User: I'd like to work through an antibody Fv aimed at an HTH tetR-type domain-containing protein, possibly just one domain of it. Here are the sequences, with HC for the binder's heavy chain and LC for its light chain, each numbered straight along from its first residue.

Target: MAEDTRRRLIDGAIETVRRNGIAGTSARTVAATAGVNQALVFYHFGSVADLLSEACRVATAENVERYHEQFAAVRTLRELLVLGRELHTDQRDRGNVTLLAQMLAGAQADERLAAATRDAIGLWVREIEAVLRRVVTGSPIEPVVDVTGLAHAVSAAFVGMELFEAVDPAGSSAALDALDRLGILLEVADELGPVASSALRRRIRSATAGQN

Starting design: VH: EVQLQESGPSLVKPSQTLSLTCSVTGDSDTYRLLSWIRKFPGNKLEYMGYIILFDVTKYHPSLKSRISITRDTSKNQYYLQLNSVTTEDTATYYCARRQLAYWGQGTSVTVSS VL: DIVLTQSPATLSVTPGDSVSLSCRASQSVSKYLHWYQQKSHESPRLLIKYASTLVSGIPSRFSGSGSGTDFTLSINSVETEDFGMYFCQQDKQNLYTFGGGTKLEIK

Backbone model:
Amino acid sequence: MAEDTRRRLIDGAIETVRRNGIAGTSARTVAATAGVNQALVFYHFGSVADLLSEACRVATAENVERYHEQFAAVRTLRELLVLGRELHTDQRDRGNVTLLAQMLAGAQADERLAAATRDAIGLWVREIEAVLRRVVTGSPIEPVVDVTGLAHAVSAAFVGMELFEAVDPAGSSAALDALDRLGILLEVADELGPVASSALRRRIRSATAGQN
Amino acid sequence: EVQLQESGPSLVKPSQTLSLTCSVTGDSDTYRLLSWIRKFPGNKLEYMGYIILFDVTKYHPSLKSRISITRDTSKNQYYLQLNSVTTEDTATYYCARRQLAYWGQGTSVTVSS
Amino acid sequence: DIVLTQSPATLSVTPGDSVSLSCRASQSVSKYLHWYQQKSHESPRLLIKYASTLVSGIPSRFSGSGSGTDFTLSINSVETEDFGMYFCQQDKQNLYTFGGGTKLEIK
Repeated sequence: MAEDTRRRLIDGAIETVRRNGIAGTSARTVAATAGVNQALVFYHFGSVADLLSEACRVATAENVERYHEQFAAVRTLRELLVLGRELHTDQRDRGNVTLLAQMLAGAQADERLAAATRDAIGLWVREIEAVLRRVVTGSPIEPVVDVTGLAHAVSAAFVGMELFEAVDPAGSSAALDALDRLGILLEVADELGPVASSALRRRIRSATAGQN
Repeated sequence: EVQLQESGPSLVKPSQTLSLTCSVTGDSDTYRLLSWIRKFPGNKLEYMGYIILFDVTKYHPSLKSRISITRDTSKNQYYLQLNSVTTEDTATYYCARRQLAYWGQGTSVTVSS
Repeated sequence: DIVLTQSPATLSVTPGDSVSLSCRASQSVSKYLHWYQQKSHESPRLLIKYASTLVSGIPSRFSGSGSGTDFTLSINSVETEDFGMYFCQQDKQNLYTFGGGTKLEIK
């Protein structure tokens, strides 16, 4: 069936990129991995790049779905960091850190791969943004926080730490510990009484007034 | 709150196509993964497959020649088709969402002459 | 394809007994193993996620343990409402699989 063949090609493309890298990925190698005729790559997707682009988006959507309920349950930055550590371990065990590295590398030279990788990362950013919006709403820092911008920054930092872990595990651990300390500060700010919270908000407004 | 409701015929003749609908309410995220599962009379569960973003599907290998999962985003509905059914396809059919945390109530389907 | 083998197939007990149900995977599923209860005429209900995390609203007499290939669901002091089918399920792979089930029945 056409659906089965499209799915086998998507799965085959992902496995081929993990095993051979972007440089070793072609209609032939993908089709061999998928167990189908290589002409079907062009029939169903038009090109190898379009197949890789679709595969990247679909694989990421499937991975984000695994964590959607866990993201929805997060109420603090520290809980987000705990989930991030669990997510990293799972993604590494599934070979997805390698896949991400290869797609980011391919994105430097191919605009279709760049668009697909941006869309895929955007799915994670959307989950993180929803968490940050819940965490930041009502806190003393709310007026100075660009939630969308922070979601991108957190996502980029996490991607960076995932990629760096293979070469500097201690540095990656230290980065996560530093982020955890910032989460503690936000929790302390959220626990302030009305007088202290008002004073903190006033100080934050004063500190940011020169930036306008 | 997410609610899922299966609907379709309770009796289907052998060699026909079984067609079921899953209607989803209380969840505006129509692109999230939707799964179909069935329970056989002997209480064995079988994960049949799913549909996700971009209408990409994955099916249990024993079913992939006969199964089709589709959706209509305008109606927030998902569809299961199982071709060329036999009495061995007699089961209770479920749709489920969010890592199988939310299940429909199930619809019993009998395949007999 | 990851095969989950549950044992025993049937467990006959008296209310108040404590029991353990086994699930073994044909290859490692890490912590990606979940437990469901299905009573007669009901849909499956998620009890334990990620091998050992109790789902909100599930009685504390239920607990889960294990990692990799060997998993256990424990029920401390079975109550009459606990009789029914119990299934393990893996989501290590995107195509989920279920164990064959354990029927918990009154002796």

How does the starting design sit?

Reply: One caution first: whether each swap helps or hurts is a computer prediction, as are the structures, and no experiment has checked either. In the model, the binder lies across target helices rich in acidic residues, with arginines scattered among them. HC R32 forms salt bridges with target E65 and E127, HC K58 with D11, HC R98 with E69 and LC K31 with E86. HC Y50 and LC N94 hydrogen-bond to E62, and LC Y32 to D90. Greasier contacts sit between them: HC I52 on A61 and HC V56 on V58. This is the working design to begin with.

User: Does HC R32H strengthen or weaken the complex with the target?

Reply: It weakens it, by a large predicted margin, so R32 stays. Arginine here pairs with target E65 and E127 and also hydrogen-bonds to H68. Histidine is smaller and mostly uncharged, so it probably can't replace those salt bridges; the model finds no pose it trusts for this candidate.

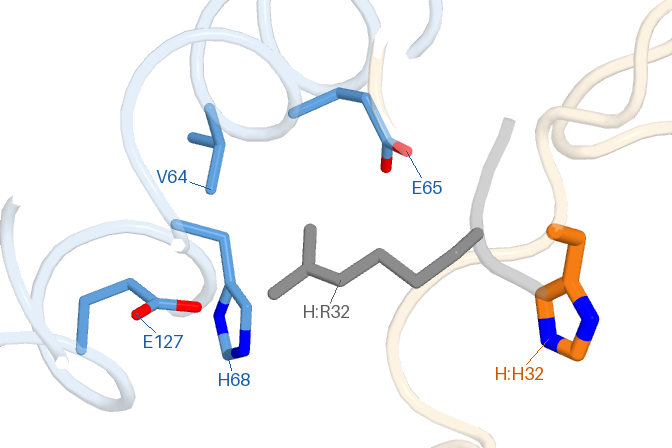
HC R32H, old side chain in gray and new one in orange, near target residues V64, E65, H68 and E127 in blue. Dashes in these pictures mark polar contacts in a single prediction; the text goes by what most predictions agree on, which may be fewer bonds.

User: Hypothetically, would HC I52M/LC Y32V make this binder worse at binding the target or better?

Reply: Much worse, according to the prediction, and neither swap is kept. HC I52 rests on target A61 and E62, while LC Y32 hydrogen-bonds to D90 and lies against it. Valine has no polar group to offer D90, which may contribute, but the swaps came together and can't be separated. No reliable pose emerges.

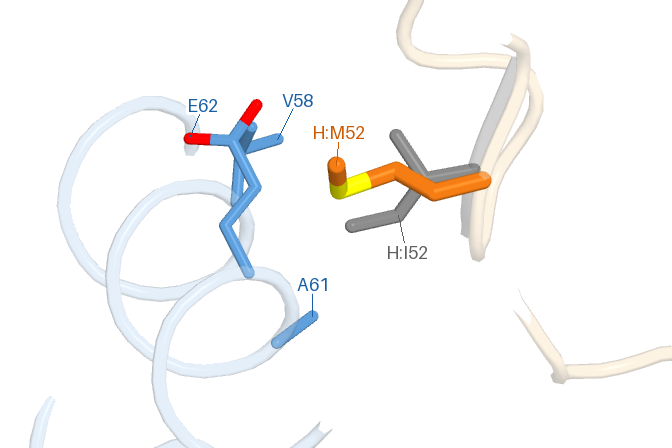
HC I52M, laid onto the earlier design's pose, near target V58, A61 and E62.

User: What is the expected binding outcome of LC Y50L relative to the working design?

Reply: Likely impaired, though not among the largest predicted losses, so the working design is unchanged. Y50 hydrogen-bonds to target Q70 and packs against it. Leucine can still offer bulk but can't hydrogen-bond through its side chain, a plausible reason for the drop. The variant's own placement is uncertain.

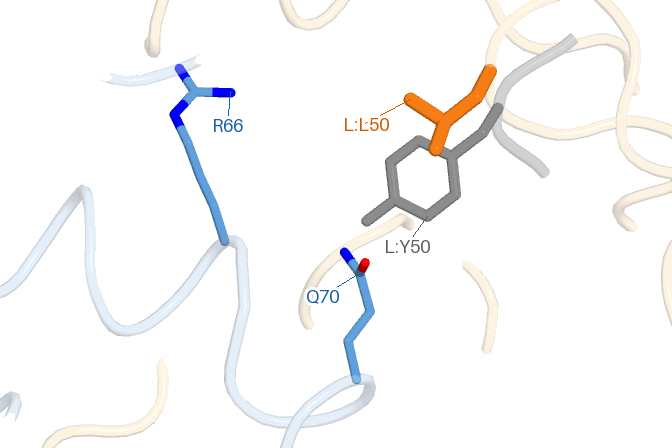
LC Y50L near target R66 and Q70.

User: How does LC K92L change affinity for the target?

Reply: It probably lowers it, and by a lot, so K92 remains. The lysine's side chain lies along target R94, while its backbone hydrogen-bonds to R66 and R94. Leucine removes the charge but still has a backbone, so these contacts don't really explain so large a loss. The model gives no dependable pose to consult.

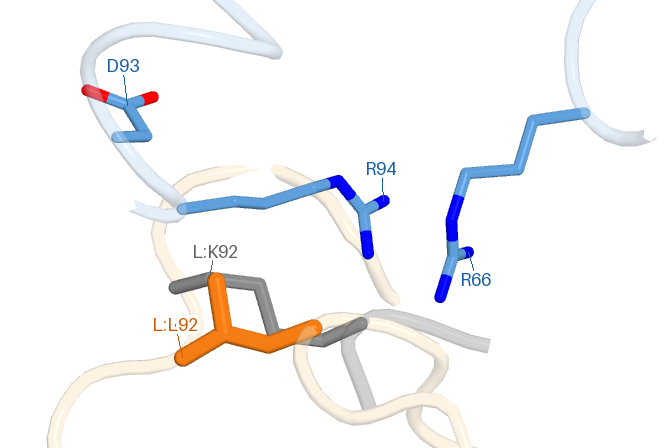
LC K92L near target R66, D93 and R94.

User: Does LC N94E favour or disfavour binding to the target?

Reply: It disfavours binding, with a large predicted loss, and N94 is retained. Asparagine hydrogen-bonds to both target E62 and R66. Glutamate would bring a negative charge up to E62, and that repulsion may outweigh any attraction to R66. Again, the modelled pose can't be trusted.

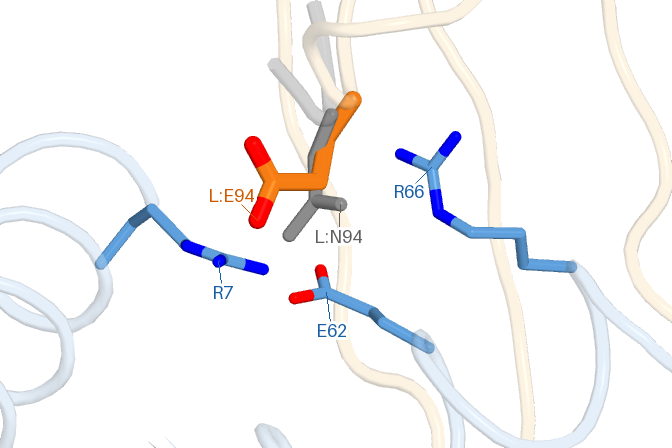
LC N94E near target R7, E62 and R66.

User: Is binding gained or reduced with HC Y31R/L33R?

Reply: Gained, by prediction, so both arginines join the working design. Y31 had no steady contact with the target; R31 forms a salt bridge with E127, despite sitting close to the like-charged R126. L33 only packed against E65, whereas R33 also forms a salt bridge with it. HC R32 gives up its own links to E65 and E127, so the neighbours seem to take over its work. Added positive charge suits this acidic patch, though the pair's benefit can't be divided between them.

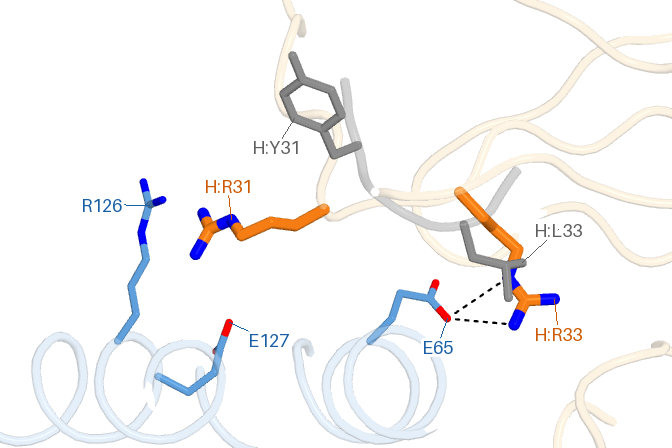
HC Y31R and L33R near target E65, R126 and E127.

User: Does HC V56I strengthen or weaken the complex?

Reply: It strengthens it, in the model's estimate, and I56 is carried forward. Valine packed on target V58; isoleucine, slightly larger, reaches both V58 and E62. The extra greasy surface probably helps. Elsewhere, HC D29 gains a hydrogen bond to H68, while HC L53 loses its packing on A61 and L123.

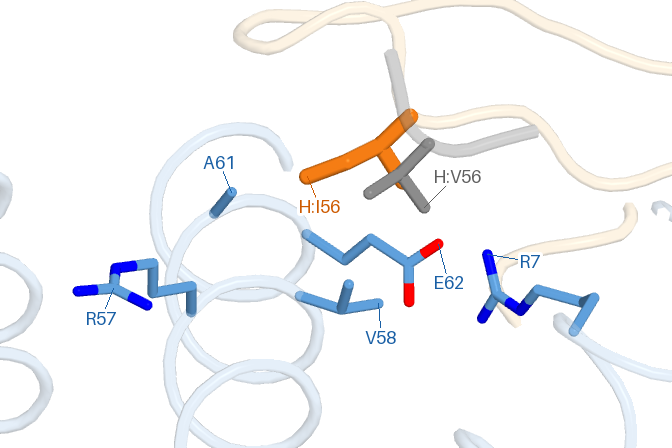
HC V56I near target R7, R57, V58, A61 and E62.

User: Would LC Q93S make the binder worse or better?

Reply: Far worse, the prediction says, so Q93 stays. The contacts don't explain it: both glutamine and serine only graze target R66, and the model even shows new contacts elsewhere, including a salt bridge from HC R98 to E69. The cause remains open.

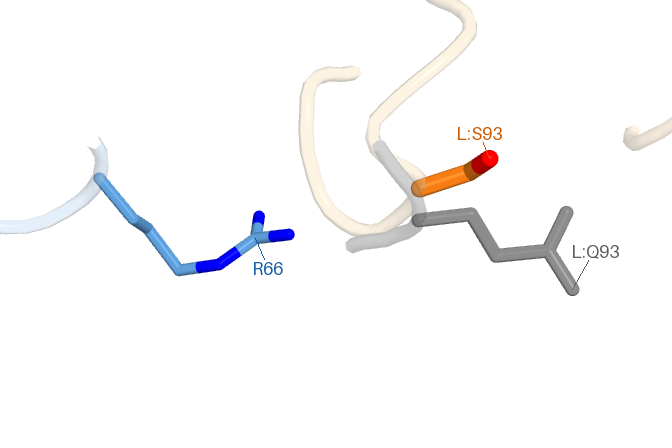
LC Q93S near target R66.

User: And the expected outcome of HC R32Y relative to the working design?

Reply: Likely improved, so Y32 is adopted. By this stage R32 packs on target H68 and E69 and forms a salt bridge with E69. Tyrosine keeps the packing and exchanges the salt bridge for a hydrogen bond to E69. With arginines already at 31 and 33, an aromatic ring may be worth more here than a third positive charge.

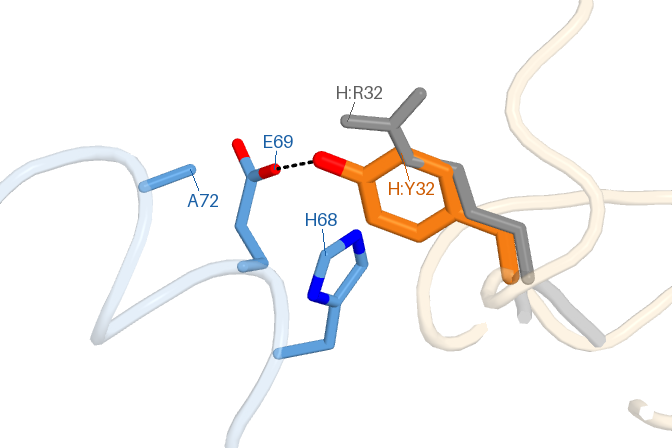
HC R32Y near target H68, E69 and A72.

User: How does HC Y32R/LC K92Y change affinity?

Reply: It probably lowers it greatly, and neither swap is kept. The binder adopts a different modelled pose: HC R32 now pairs with target E86 rather than meeting H68 and E69, and LC Y92 leaves R94 for E62. Those new contacts evidently don't compensate in the prediction, but which swap is responsible can't be told.

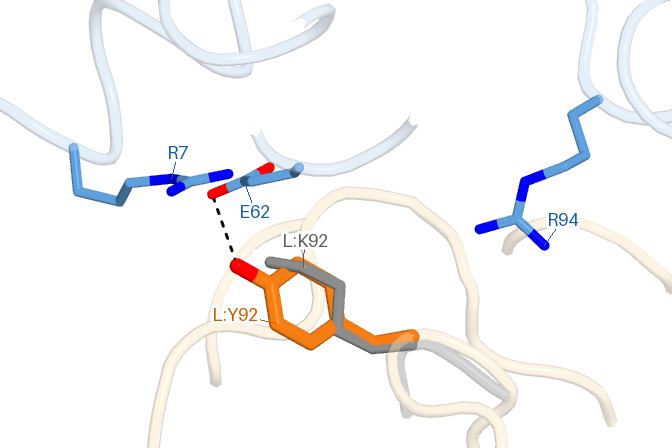
LC K92Y, with the old binder laid onto the new pose, near target R7, E62 and R94.

User: Does HC L53E/I56H favour or disfavour binding?

Reply: It disfavours binding, a clear predicted loss, and L53 and I56 stay. E53 does gain a salt bridge with target R126, and H56 still packs on V58. However, HC K58 no longer packs on R7, and the backbone of HC T57 loses its hydrogen bond there. Histidine is also more polar than isoleucine, perhaps a poorer partner for V58, though the two swaps can't be disentangled.

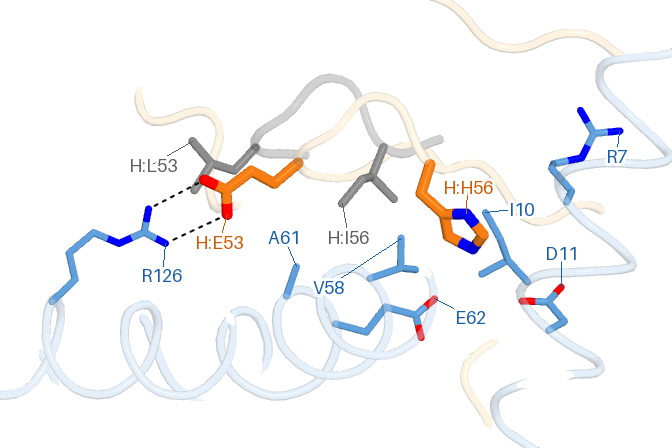
HC L53E and I56H near target R7, I10, D11, V58, A61, E62 and R126.

User: Is binding gained or reduced with HC R33K/LC K92Y?

Reply: Reduced, and heavily, by prediction; the working design stands. R33 packs on target E65 and forms a salt bridge with it, but K33 makes no steady contact despite keeping the positive charge. LC Y92 again moves from R94 to E62, and the pose shifts. Losing the E65 link may matter, but the swaps share the blame.

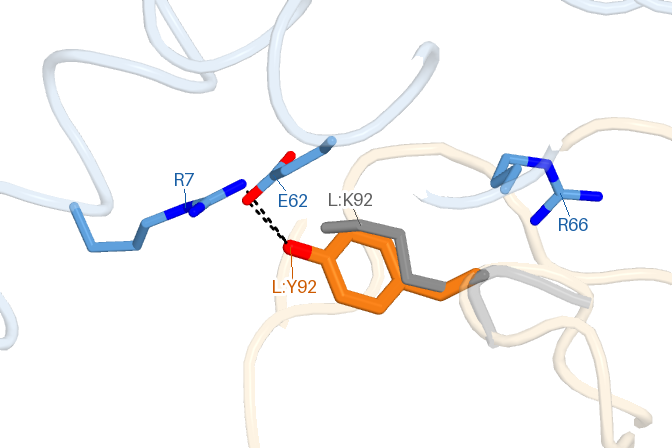
LC K92Y, with the old binder laid onto the new pose, near target R7, E62 and R66.

User: Does HC F54L strengthen or weaken the complex?

Reply: It weakens it, with a large predicted loss, so F54 remains. The phenylalanine packs on target L123. Leucine is greasy too, but smaller and without the aromatic ring, so it may cover L123 less well. The model has no firm pose for it.

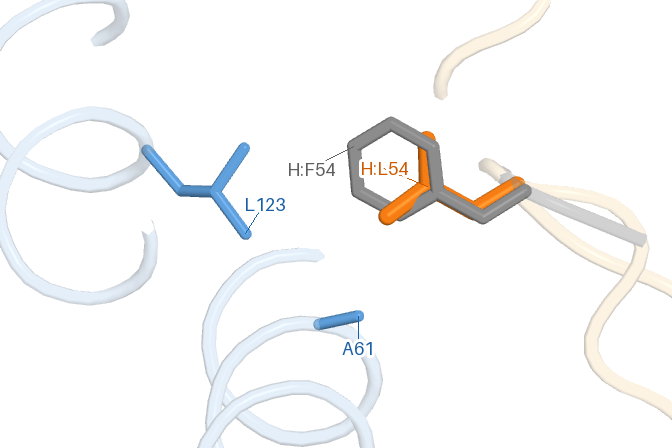
HC F54L, laid onto the earlier design's pose, near target A61 and L123.

User: Would HC R33N/LC K92R make it worse or better?

Reply: Much worse, as modelled, and neither is taken up. N33 still packs on target E65 and hydrogen-bonds to it through its backbone, but it has no charge for a salt bridge. LC R92 keeps a positive charge yet trades its R94 contacts for a hydrogen bond to the backbone of D93. The loss of the R33 salt bridge is a plausible factor, not an isolated one.

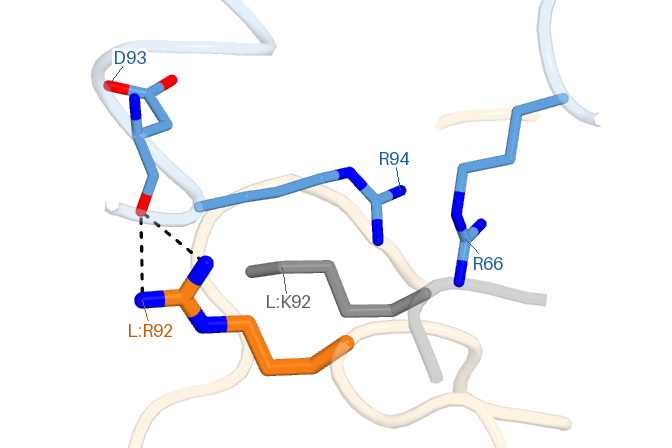
LC K92R near target R66, D93 and R94.

User: So which design comes out best, and what does this target want from a binder?

Reply: The best is the working design carrying HC Y31R/R32Y/L33R/V56I, predicted to bind far better than the start.

Best design: VH: EVQLQESGPSLVKPSQTLSLTCSVTGDSDTRYRLSWIRKFPGNKLEYMGYIILFDITKYHPSLKSRISITRDTSKNQYYLQLNSVTTEDTATYYCARRQLAYWGQGTSVTVSS VL: DIVLTQSPATLSVTPGDSVSLSCRASQSVSKYLHWYQQKSHESPRLLIKYASTLVSGIPSRFSGSGSGTDFTLSINSVETEDFGMYFCQQDKQNLYTFGGGTKLEIK

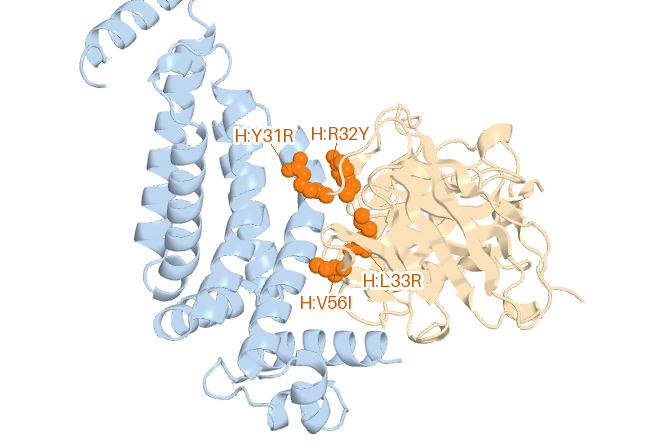
The whole final complex, with the target in pale blue, the binder in pale orange and the side chains that differ from the start as orange spheres.

The predictions favour positive charge facing the target's acidic residues, placed precisely. HC R31 meets E127 and R33 meets E65; lysine or asparagine at 33 fared badly, though always alongside a change at LC 92. HC 32 depends on its surroundings: histidine hurt the original, yet tyrosine helped once arginines flanked it, packing on H68 and hydrogen-bonding to E69.

HC 56 wants a greasy side chain against V58, with isoleucine preferred over valine and histidine doubtful, since it was tried only alongside L53E. HC F54 favours a full aromatic ring over leucine at L123.

On the light chain, N94 suits E62 better than a glutamate, whose negative charge is best avoided there. Tyrosine is favoured over leucine at 50. Lysine looks hard to replace at 92: leucine failed alone, and tyrosine and arginine failed in combinations. Q93 is also best left alone, for reasons the contacts don't reveal.